# Reading a nanobody interface on a bacterial nucleotidyltransferase domain

Our target is a bacterial protein containing a nucleotidyltransferase domain. The site we are looking at spans a helical surface rich in aromatic and acidic side chains, together with neighboring strand and loop residues.

Here is the target sequence: MKRSNEHIKSKVKQILETVAPNARILLYGSRARGDAKSDSDWDLLVILNKEKIEPSDYELISYPIYELGWEIGEQFSVKLYSKAEWKKRSFTPFYKNVEREAVIL

And here is our binder, the starting nanobody: QVKLQESGGGLVQPGGSLRLSCASSVPDLIILIAGWYRQAPGKQRELVAGILRNGNTYYADSVKGRFTISRDDAKNTVFLQMNSLTTEDTAVYYCNAEIWLDGEQYDYWGQGTQVTVSS

The predicted pose of the binder on its target:
């Protein structure tokens, strides 16, 4: 039985609230815009309330999401930033696209 | 520019073996997560195998017991050992990785390597 988009968002939110409490969780890309195909990635941005992101943050936060994807047959792409690192990118096209289209989870 | 280079594809008879590699010579690169995908003509790209830096792995049901994914972090290389190949394994195989370099994260897809299993 296929899982609904709302069920998938709920599972992602549940995991991230456990491993990254107080993080801002944004869905962007085609799944946020509503023009996704069935094989489209789930593009996630997680903004952490800390000064700097390190590789160990990926292992703690992103791995459970990728493992969920493997379990349920979905492809996830997770990007991590601290608040400071995200703010520094406000001039970039990526930042502007995310600010325009993202959905808060 | 960050690149991971695929190699090891080719033509093989049914029952044969191939070993695919996906490697980078860029210093200080960390492979956070890697996977092998494949796409046969007229079909969607599908995940074949995945591996995390902590050693956890995933295999599609169609390849379990025949394929083994592994990594050598000292060489920034990911491998896919493919045994007991059948014609159903014919496809272009792509390496995909999330990497960390110079304080930044990147999602990289390789150019693909053709695997053809044919009598």
């Amino acid at each position: 039985m296929k899982r609904s988009n709302e069920h998938i968002k709920s599972k992602v939110k549940q995991i991230l609230e456990t491993v990254a409490p107080n993080a801002r969780i944004l869905l962007y890309g085609s799944r946020a815009r509503g023009d996704a195909k069935s094989d489209s990635d789930w593009d996630l941005l997680v903004i952490l309330n800390k000064e700097k992101i390190e590789p160990s943050d990926y292992e703690l936060i992103s791995y459970p999401i990728y493992e969920l994807g493997w379990e349920i047959g979905e492809q996830f792409s997770v990007k991590l930033y601290s608040k400071a690192e995200w703010k520094k990118r406000s001039f970039t096209p990526f930042y502007k696209n995310v600010e325009r289209e993202a959905v808060i989870l | 520019q960050v690149k991971l280079q695929e190699s090891g594809g080719g033509l093989v008879q049914p029952g044969g073996s191939l070993r695919l590699s996906c490697a980078s010579s860029v210093p200080d690169l960390i492979i956070l997560i890697a996977g092998w995908y494949r796409q046969a003509p007229g079909k969607q790209r599908e995940l074949v195998a995945g591996i995390l830096r902590n050693g956890n792995t995933y295999y599609a049901d169609s390849v379990k017991g025949r394929f083994t994914i592994s990594r050598d972090d000292a060489k920034n290389t990911v491998f896919l050992q493919m045994n007991s190949l059948t014609t159903e394994d014919t496809a272009v195989y792509y390496c995909n990785a999330e990497i960390w370099l110079d304080g930044e994260q990147y999602d990289y897809w390789g150019q693909g390597t053709q695997v053809t299993v044919s009598s």

Every structure and outcome here comes from computation, with no affinity measured. Numbering runs sequentially along each chain, without an antibody scheme. Both chains have a Tyr58, so keep an eye on whose it is.

At the start, the binder's CDR1 and CDR2 loops lie along the target helix bearing Tyr63 and Trp70, while CDR3 reaches toward target Ile53 and Leu80. Each variant is built on the current lead, the best design so far.

## 1. L52I

We begin in CDR2 with L52I, and predicted binding is far weaker. Binder Leu52 rests against target Tyr63, Glu67 and Trp70, whereas the isoleucine variant cannot be placed reliably. The two side chains are the same size, so shape may be the issue: isoleucine branches right beside the backbone, where it could crowd the loop. We keep the starting design.

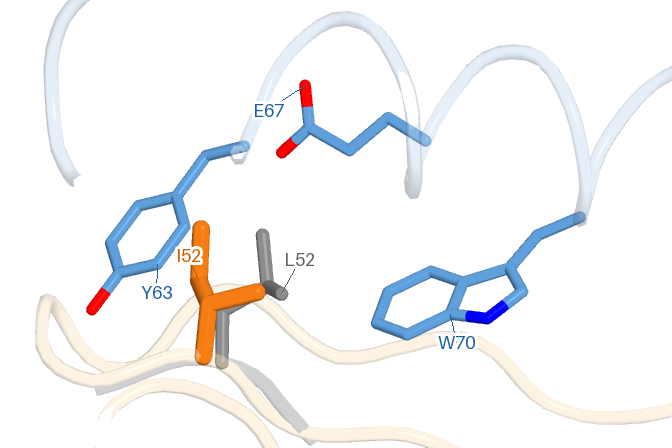
L52I beside target Tyr63, Glu67 and Trp70, with the old side chain in gray, the new one in orange and target residues in blue. The close-ups each come from a single predicted structure, whose polar contacts are dashed; the text follows the consensus of the predictions, so the two can differ.

## 2. Y58L

The framework substitution Y58L comes out behind in the prediction. Binder Tyr58 lies against target Trp70, and with leucine the binding geometry becomes uncertain. A reasonable inference is that a flat aromatic ring meets tryptophan better than a shorter aliphatic group does. The tyrosine stays.

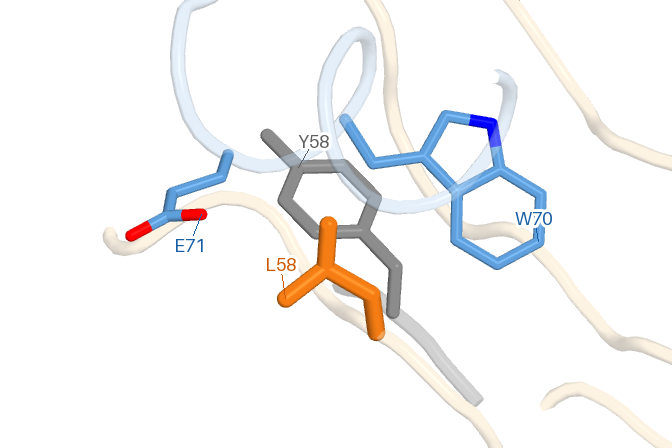
The binder's Y58L substitution, with target Trp70 and Glu71.

## 3. L29V/R53S/L101V

With L29V/R53S/L101V, one substitution in each CDR, predicted affinity decreases sharply. Binder Leu29 and Leu101 have no consistent partner on the target. Arg53, however, forms a salt bridge to target Glu59, and meets target Tyr63 through packing and a backbone hydrogen bond. Serine cannot supply that charge, making it the natural suspect, but three changes and no dependable structure leave the cause open.

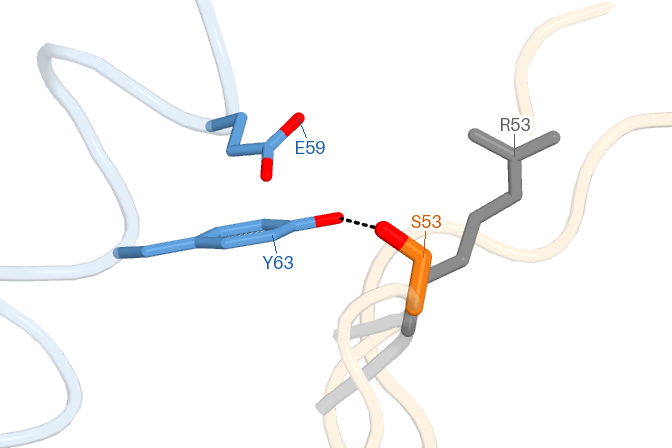
R53S, shown with target Glu59 and Tyr63.

## 4. R53D

Now take R53D alone, which scores far below the current lead. Aspartate puts a short, negative side chain where the binder's arginine pairs with target Glu59. No trustworthy arrangement emerges, but losing the salt bridge, perhaps with added repulsion, would explain the result.

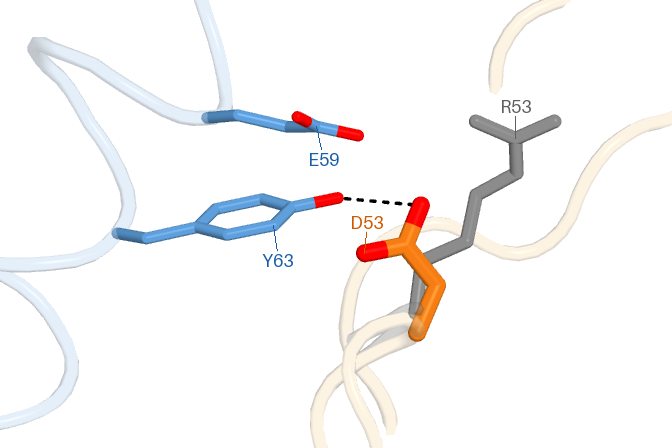
R53D alongside target Glu59 and Tyr63.

## 5. I51Y/R53Y/Q105K

The combination I51Y/R53Y/Q105K is expected to hurt a great deal. In CDR2, Ile51 only grazes target Trp70, while Arg53 supplies the salt bridge. In CDR3, Gln105 hydrogen-bonds to target Tyr58 and the backbone of Leu80, and leans on Lys79.

The variant has no reliable bound structure. Tyrosine removes the charge facing target Glu59, and lysine may be unwelcome beside target Lys79, but we cannot separate these effects.

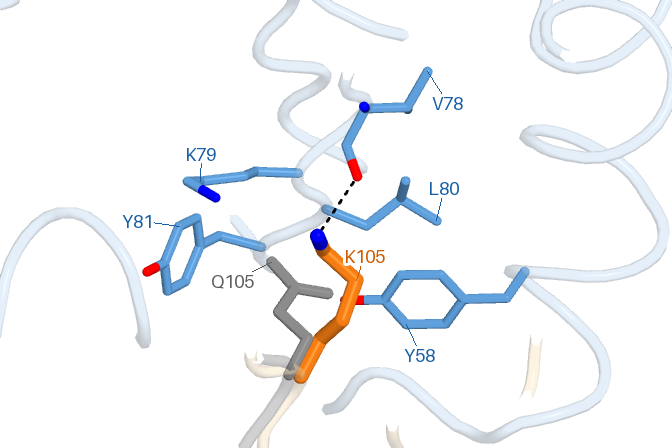
Q105K among target Tyr58, Val78, Lys79, Leu80 and Tyr81.

## 6. G50L

Next is G50L in CDR2, and predicted affinity is essentially unchanged. Glycine hardly reaches target Trp70, while leucine packs against it. Elsewhere, binder Gln105 gains a hydrogen bond to the backbone of target Val78 but loses its packing on Lys79, and binder Tyr37 stops packing against target Gln75. The gains and losses may cancel, and the starting design remains the current lead.

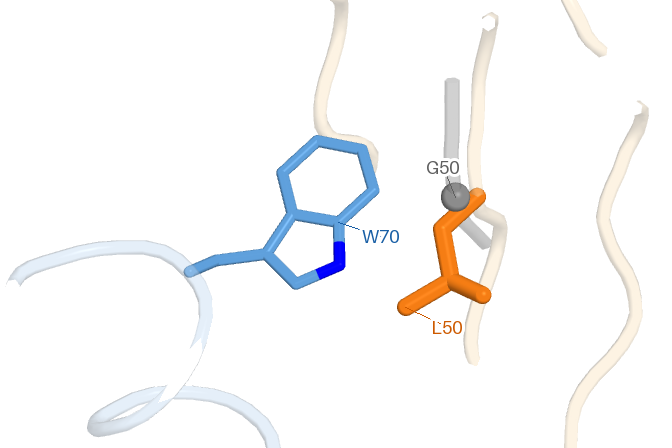
G50L next to target Trp70.

## 7. Y106N

In CDR3, Y106N comes out ahead in the prediction. Neither tyrosine nor asparagine makes a lasting contact with the target here, and the one change elsewhere is that binder Gln105 no longer packs against target Lys79. So the contacts do not explain the gain. We carry Y106N forward in the current lead.

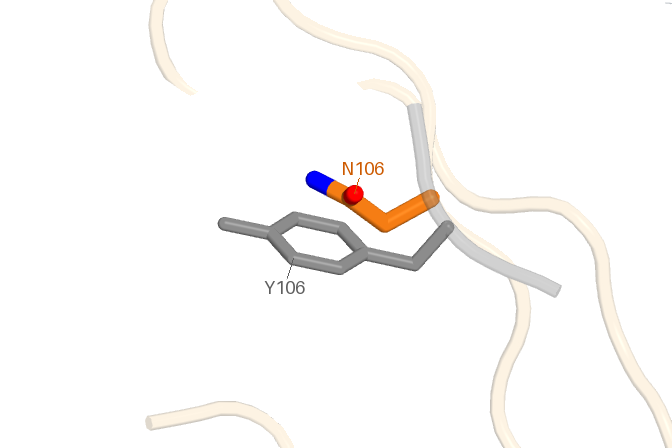
Y106N, with no target residue near enough to be drawn.

## 8. L29V/R53S/N106Y

For L29V/R53S/N106Y, predicted binding is much weaker. Binder positions 29 and 106 have no steady hold on the target in the current lead, whereas Arg53 still pairs with target Glu59. The variant, whose placement is uncertain, both removes that arginine and undoes the substitution we just adopted. Either could contribute, and we cannot exclude L29V. The current lead stands.

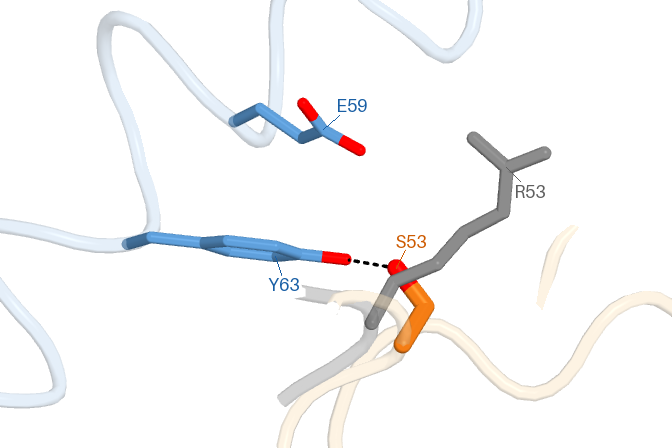
The R53S substitution of this variant, with target Glu59 and Tyr63.

## 9. L32T/L52T/W100F

L32T/L52T/W100F touches all three CDRs and scores far below the current lead. Binder Leu32 sits against target Tyr58, Leu52 against target Tyr63, Glu67 and Trp70, and Trp100 across target Ile53, Glu54 and Pro55.

We have no dependable view of the new contacts. Smaller side chains at 32 and 100 may give up packing, and threonine at 52 branches near the backbone as isoleucine does. None can be blamed individually, and none is kept.

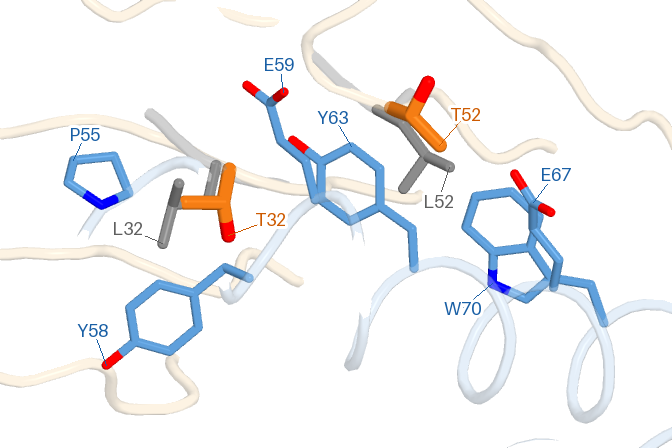
L52T and L32T, with target Pro55, Tyr58, Glu59, Tyr63, Glu67 and Trp70.

## 10. L52S

With L52S alone, predicted affinity increases greatly. Where leucine touches target Tyr63, Glu67 and Trp70, serine keeps the Tyr63 contact and hydrogen-bonds to Glu59.

Notice how much else changes. Binder Leu32 gains packing on target Pro55, binder Ile33 on target Ser62, and binder Tyr37 hydrogen-bonds to target Trp70. Meanwhile, binder Arg53 loses its salt bridge, and both it and Leu32 lose their backbone hydrogen bonds to target Tyr63. A small, unbranched polar residue seems to permit another way of engaging this helix. Ser52 joins Asn106 in the current lead.

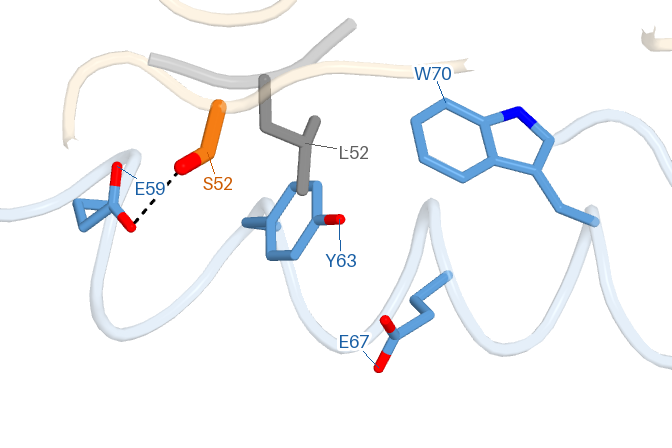
L52S amid target Glu59, Tyr63, Glu67 and Trp70.

## 11. D107E

Back in CDR3, D107E scores about level with the current lead. Aspartate has no regular target contact, while the longer glutamate brings its negative charge near target Asp41. Like charges repel, yet we see no clear cost, perhaps because a flexible side chain can stay hydrated. The substitution is not adopted at this step.

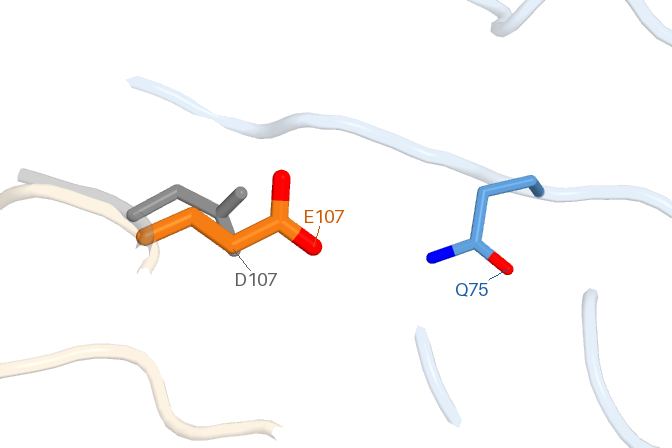
D107E, shown with target Gln75.

## 12. S52L/E98V/D107E

Now consider S52L/E98V/D107E, for which predicted binding is stronger. The binder shifts on the target, and Leu52 again meets target Tyr63, Glu67 and Trp70. In CDR3, Glu98 packs against and hydrogen-bonds to target Tyr66, whereas its replacement, valine, lies against target Tyr58.

Binder Arg53 recovers its salt bridge. Binder Leu32 trades packing on target Pro55 for Glu59 and regains its backbone hydrogen bond to Tyr63, while binder Ile33 leaves target Ser62 and Trp70.

A nonpolar valine against an aromatic ring is an appealing explanation, but no variant tests E98V alone. All three substitutions pass into the current lead.

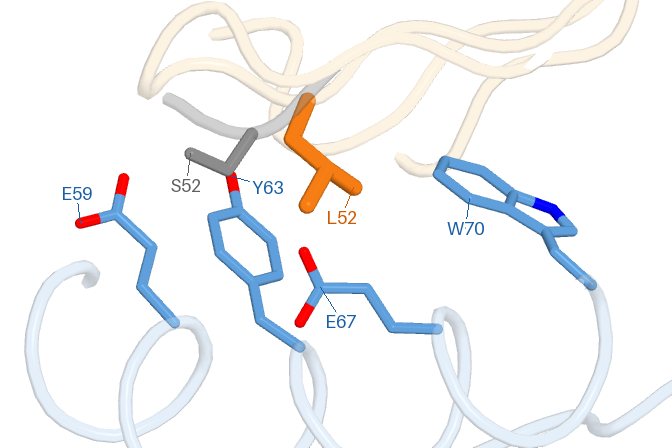
S52L with target Glu59, Tyr63, Glu67 and Trp70.

## 13. I30V/G50D/R53F

I30V/G50D/R53F comes out far behind in the prediction. In the current lead, binder Ile30 in CDR1 contacts target Pro55, Gly50 just brushes target Trp70, and Arg53 pairs with target Glu59. Without a credible new structure we can only infer: valine shortens a packing group, aspartate brings charge beside an aromatic ring, and phenylalanine cannot form a salt bridge. We keep none of them.

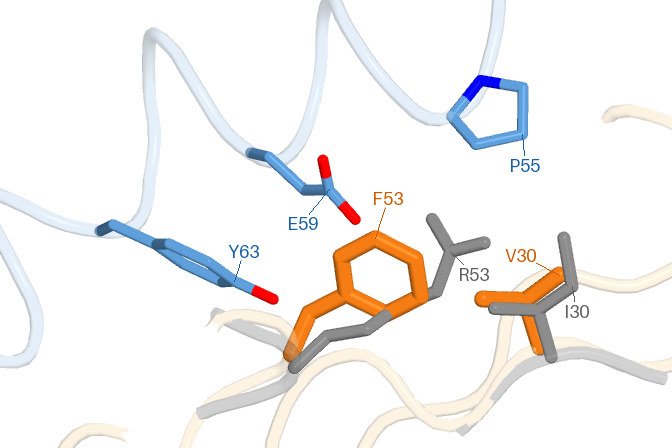
R53F and I30V laid onto the earlier design's pose, with target Pro55, Glu59 and Tyr63.

## 14. I51M

The CDR2 substitution I51M is expected to make little difference. Isoleucine and methionine both only skim target Trp70, so exchanging these nonpolar side chains apparently leaves the interface much as it is. Ile51 stays.

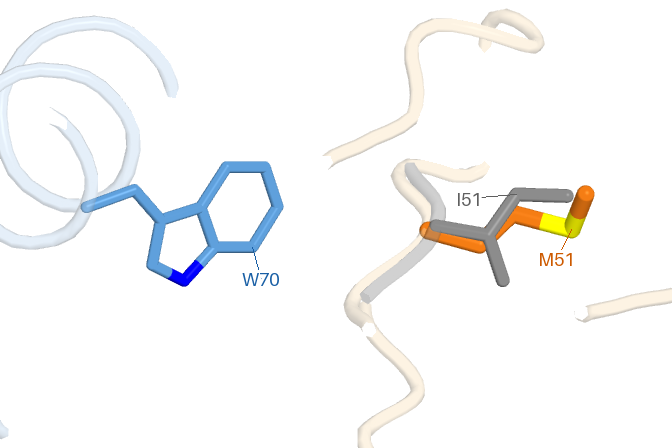
I51M near target Trp70.

## 15. L32D/G103L/Q105W

With L32D/G103L/Q105W, predicted affinity decreases steeply. Binder Leu32 packs against target Tyr58 and Glu59; aspartate instead touches and hydrogen-bonds to target Tyr63, with its charge close to Glu59. At binder position 105, tryptophan keeps contact with target Tyr58 but loses glutamine's hydrogen bonds to Lys79 and the Leu80 backbone. Binder Gly103 grazes target Ile53, and leucine finds no steady partner.

Binder Ile33 regains target Trp70, but binder Ile30, Asn56 and Trp100 each lose a contact. Repulsion and lost hydrogen bonds plausibly share the blame, and the current lead is unchanged.

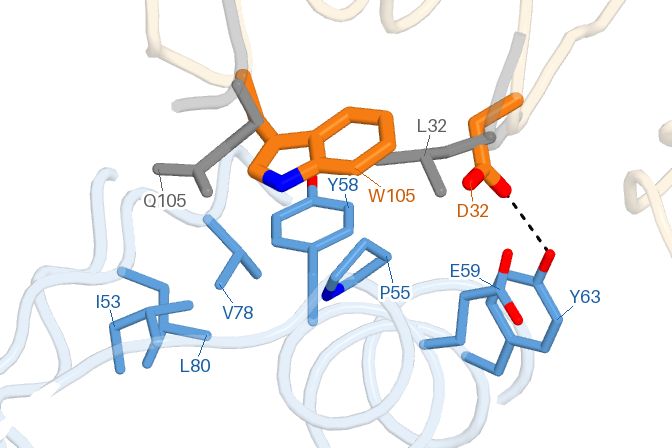
Q105W and L32D, with target residues including Tyr58, Glu59, Tyr63 and Leu80.

## 16. N56H

For N56H in CDR2, predicted binding is about the same. Histidine preserves asparagine's hydrogen bond to target Glu67 and adds some packing against it. Either polar side chain seems adequate, and we retain Asn56.

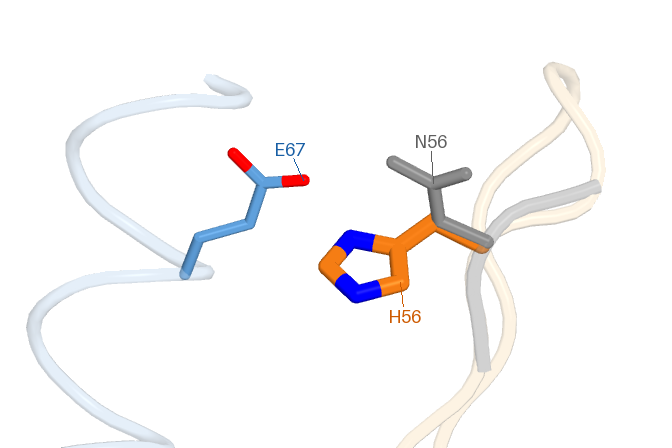
N56H beside target Glu67.

## The resulting design and what the target asks for

The best design overall is variant 12, which scores far above the start and has a confidently predicted interface. Because position 52 returns to leucine, its net substitutions are E98V/Y106N/D107E, all in CDR3.

Here is its sequence: QVKLQESGGGLVQPGGSLRLSCASSVPDLIILIAGWYRQAPGKQRELVAGILRNGNTYYADSVKGRFTISRDDAKNTVFLQMNSLTTEDTAVYYCNAVIWLDGEQNEYWGQGTQVTVSS

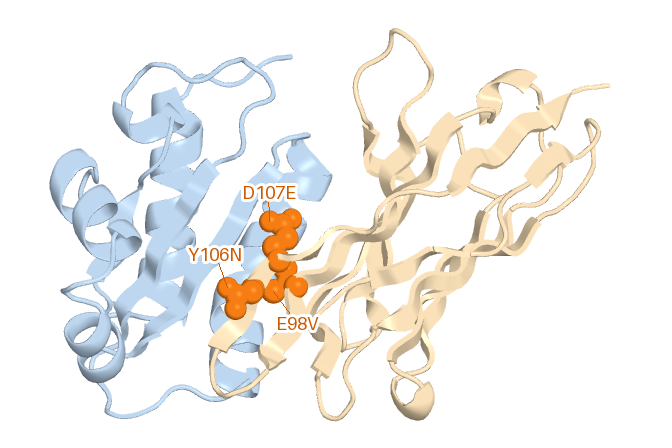
The whole final complex, with the target in pale blue, the binder in pale orange and the side chains of E98V/Y106N/D107E as orange spheres.

So what do the predictions favor? Along the helix, they favor nonpolar packing around the target's aromatic rings: binder Leu32 and Val98 on target Tyr58, binder Ile33 on target Tyr63 and Tyr66, and binder Leu47 and an aromatic Tyr58 on target Trp70. They also favor partners for its acids, with binder Arg53 facing target Glu59 and asparagine or histidine at 56 facing target Glu67. Binder position 52 works with leucine for packing, or with serine, which takes over the Glu59 contact and does much better in the one direct comparison.

In CDR3, the favored design lays Trp100 over target Ile53 to Pro55 and pairs Glu104 with target Arg89. Its Gln105 and Asn106 offer hydrogen bonds to the target strand at Lys79 and Leu80.

The predictions argue against isoleucine at binder position 52, leucine at 58 and aspartate at 53. With less certainty, since these changes come only in combinations, they also discourage other replacements for Arg53, an acid at 32 beside target Glu59, and giving up the glutamine at 105.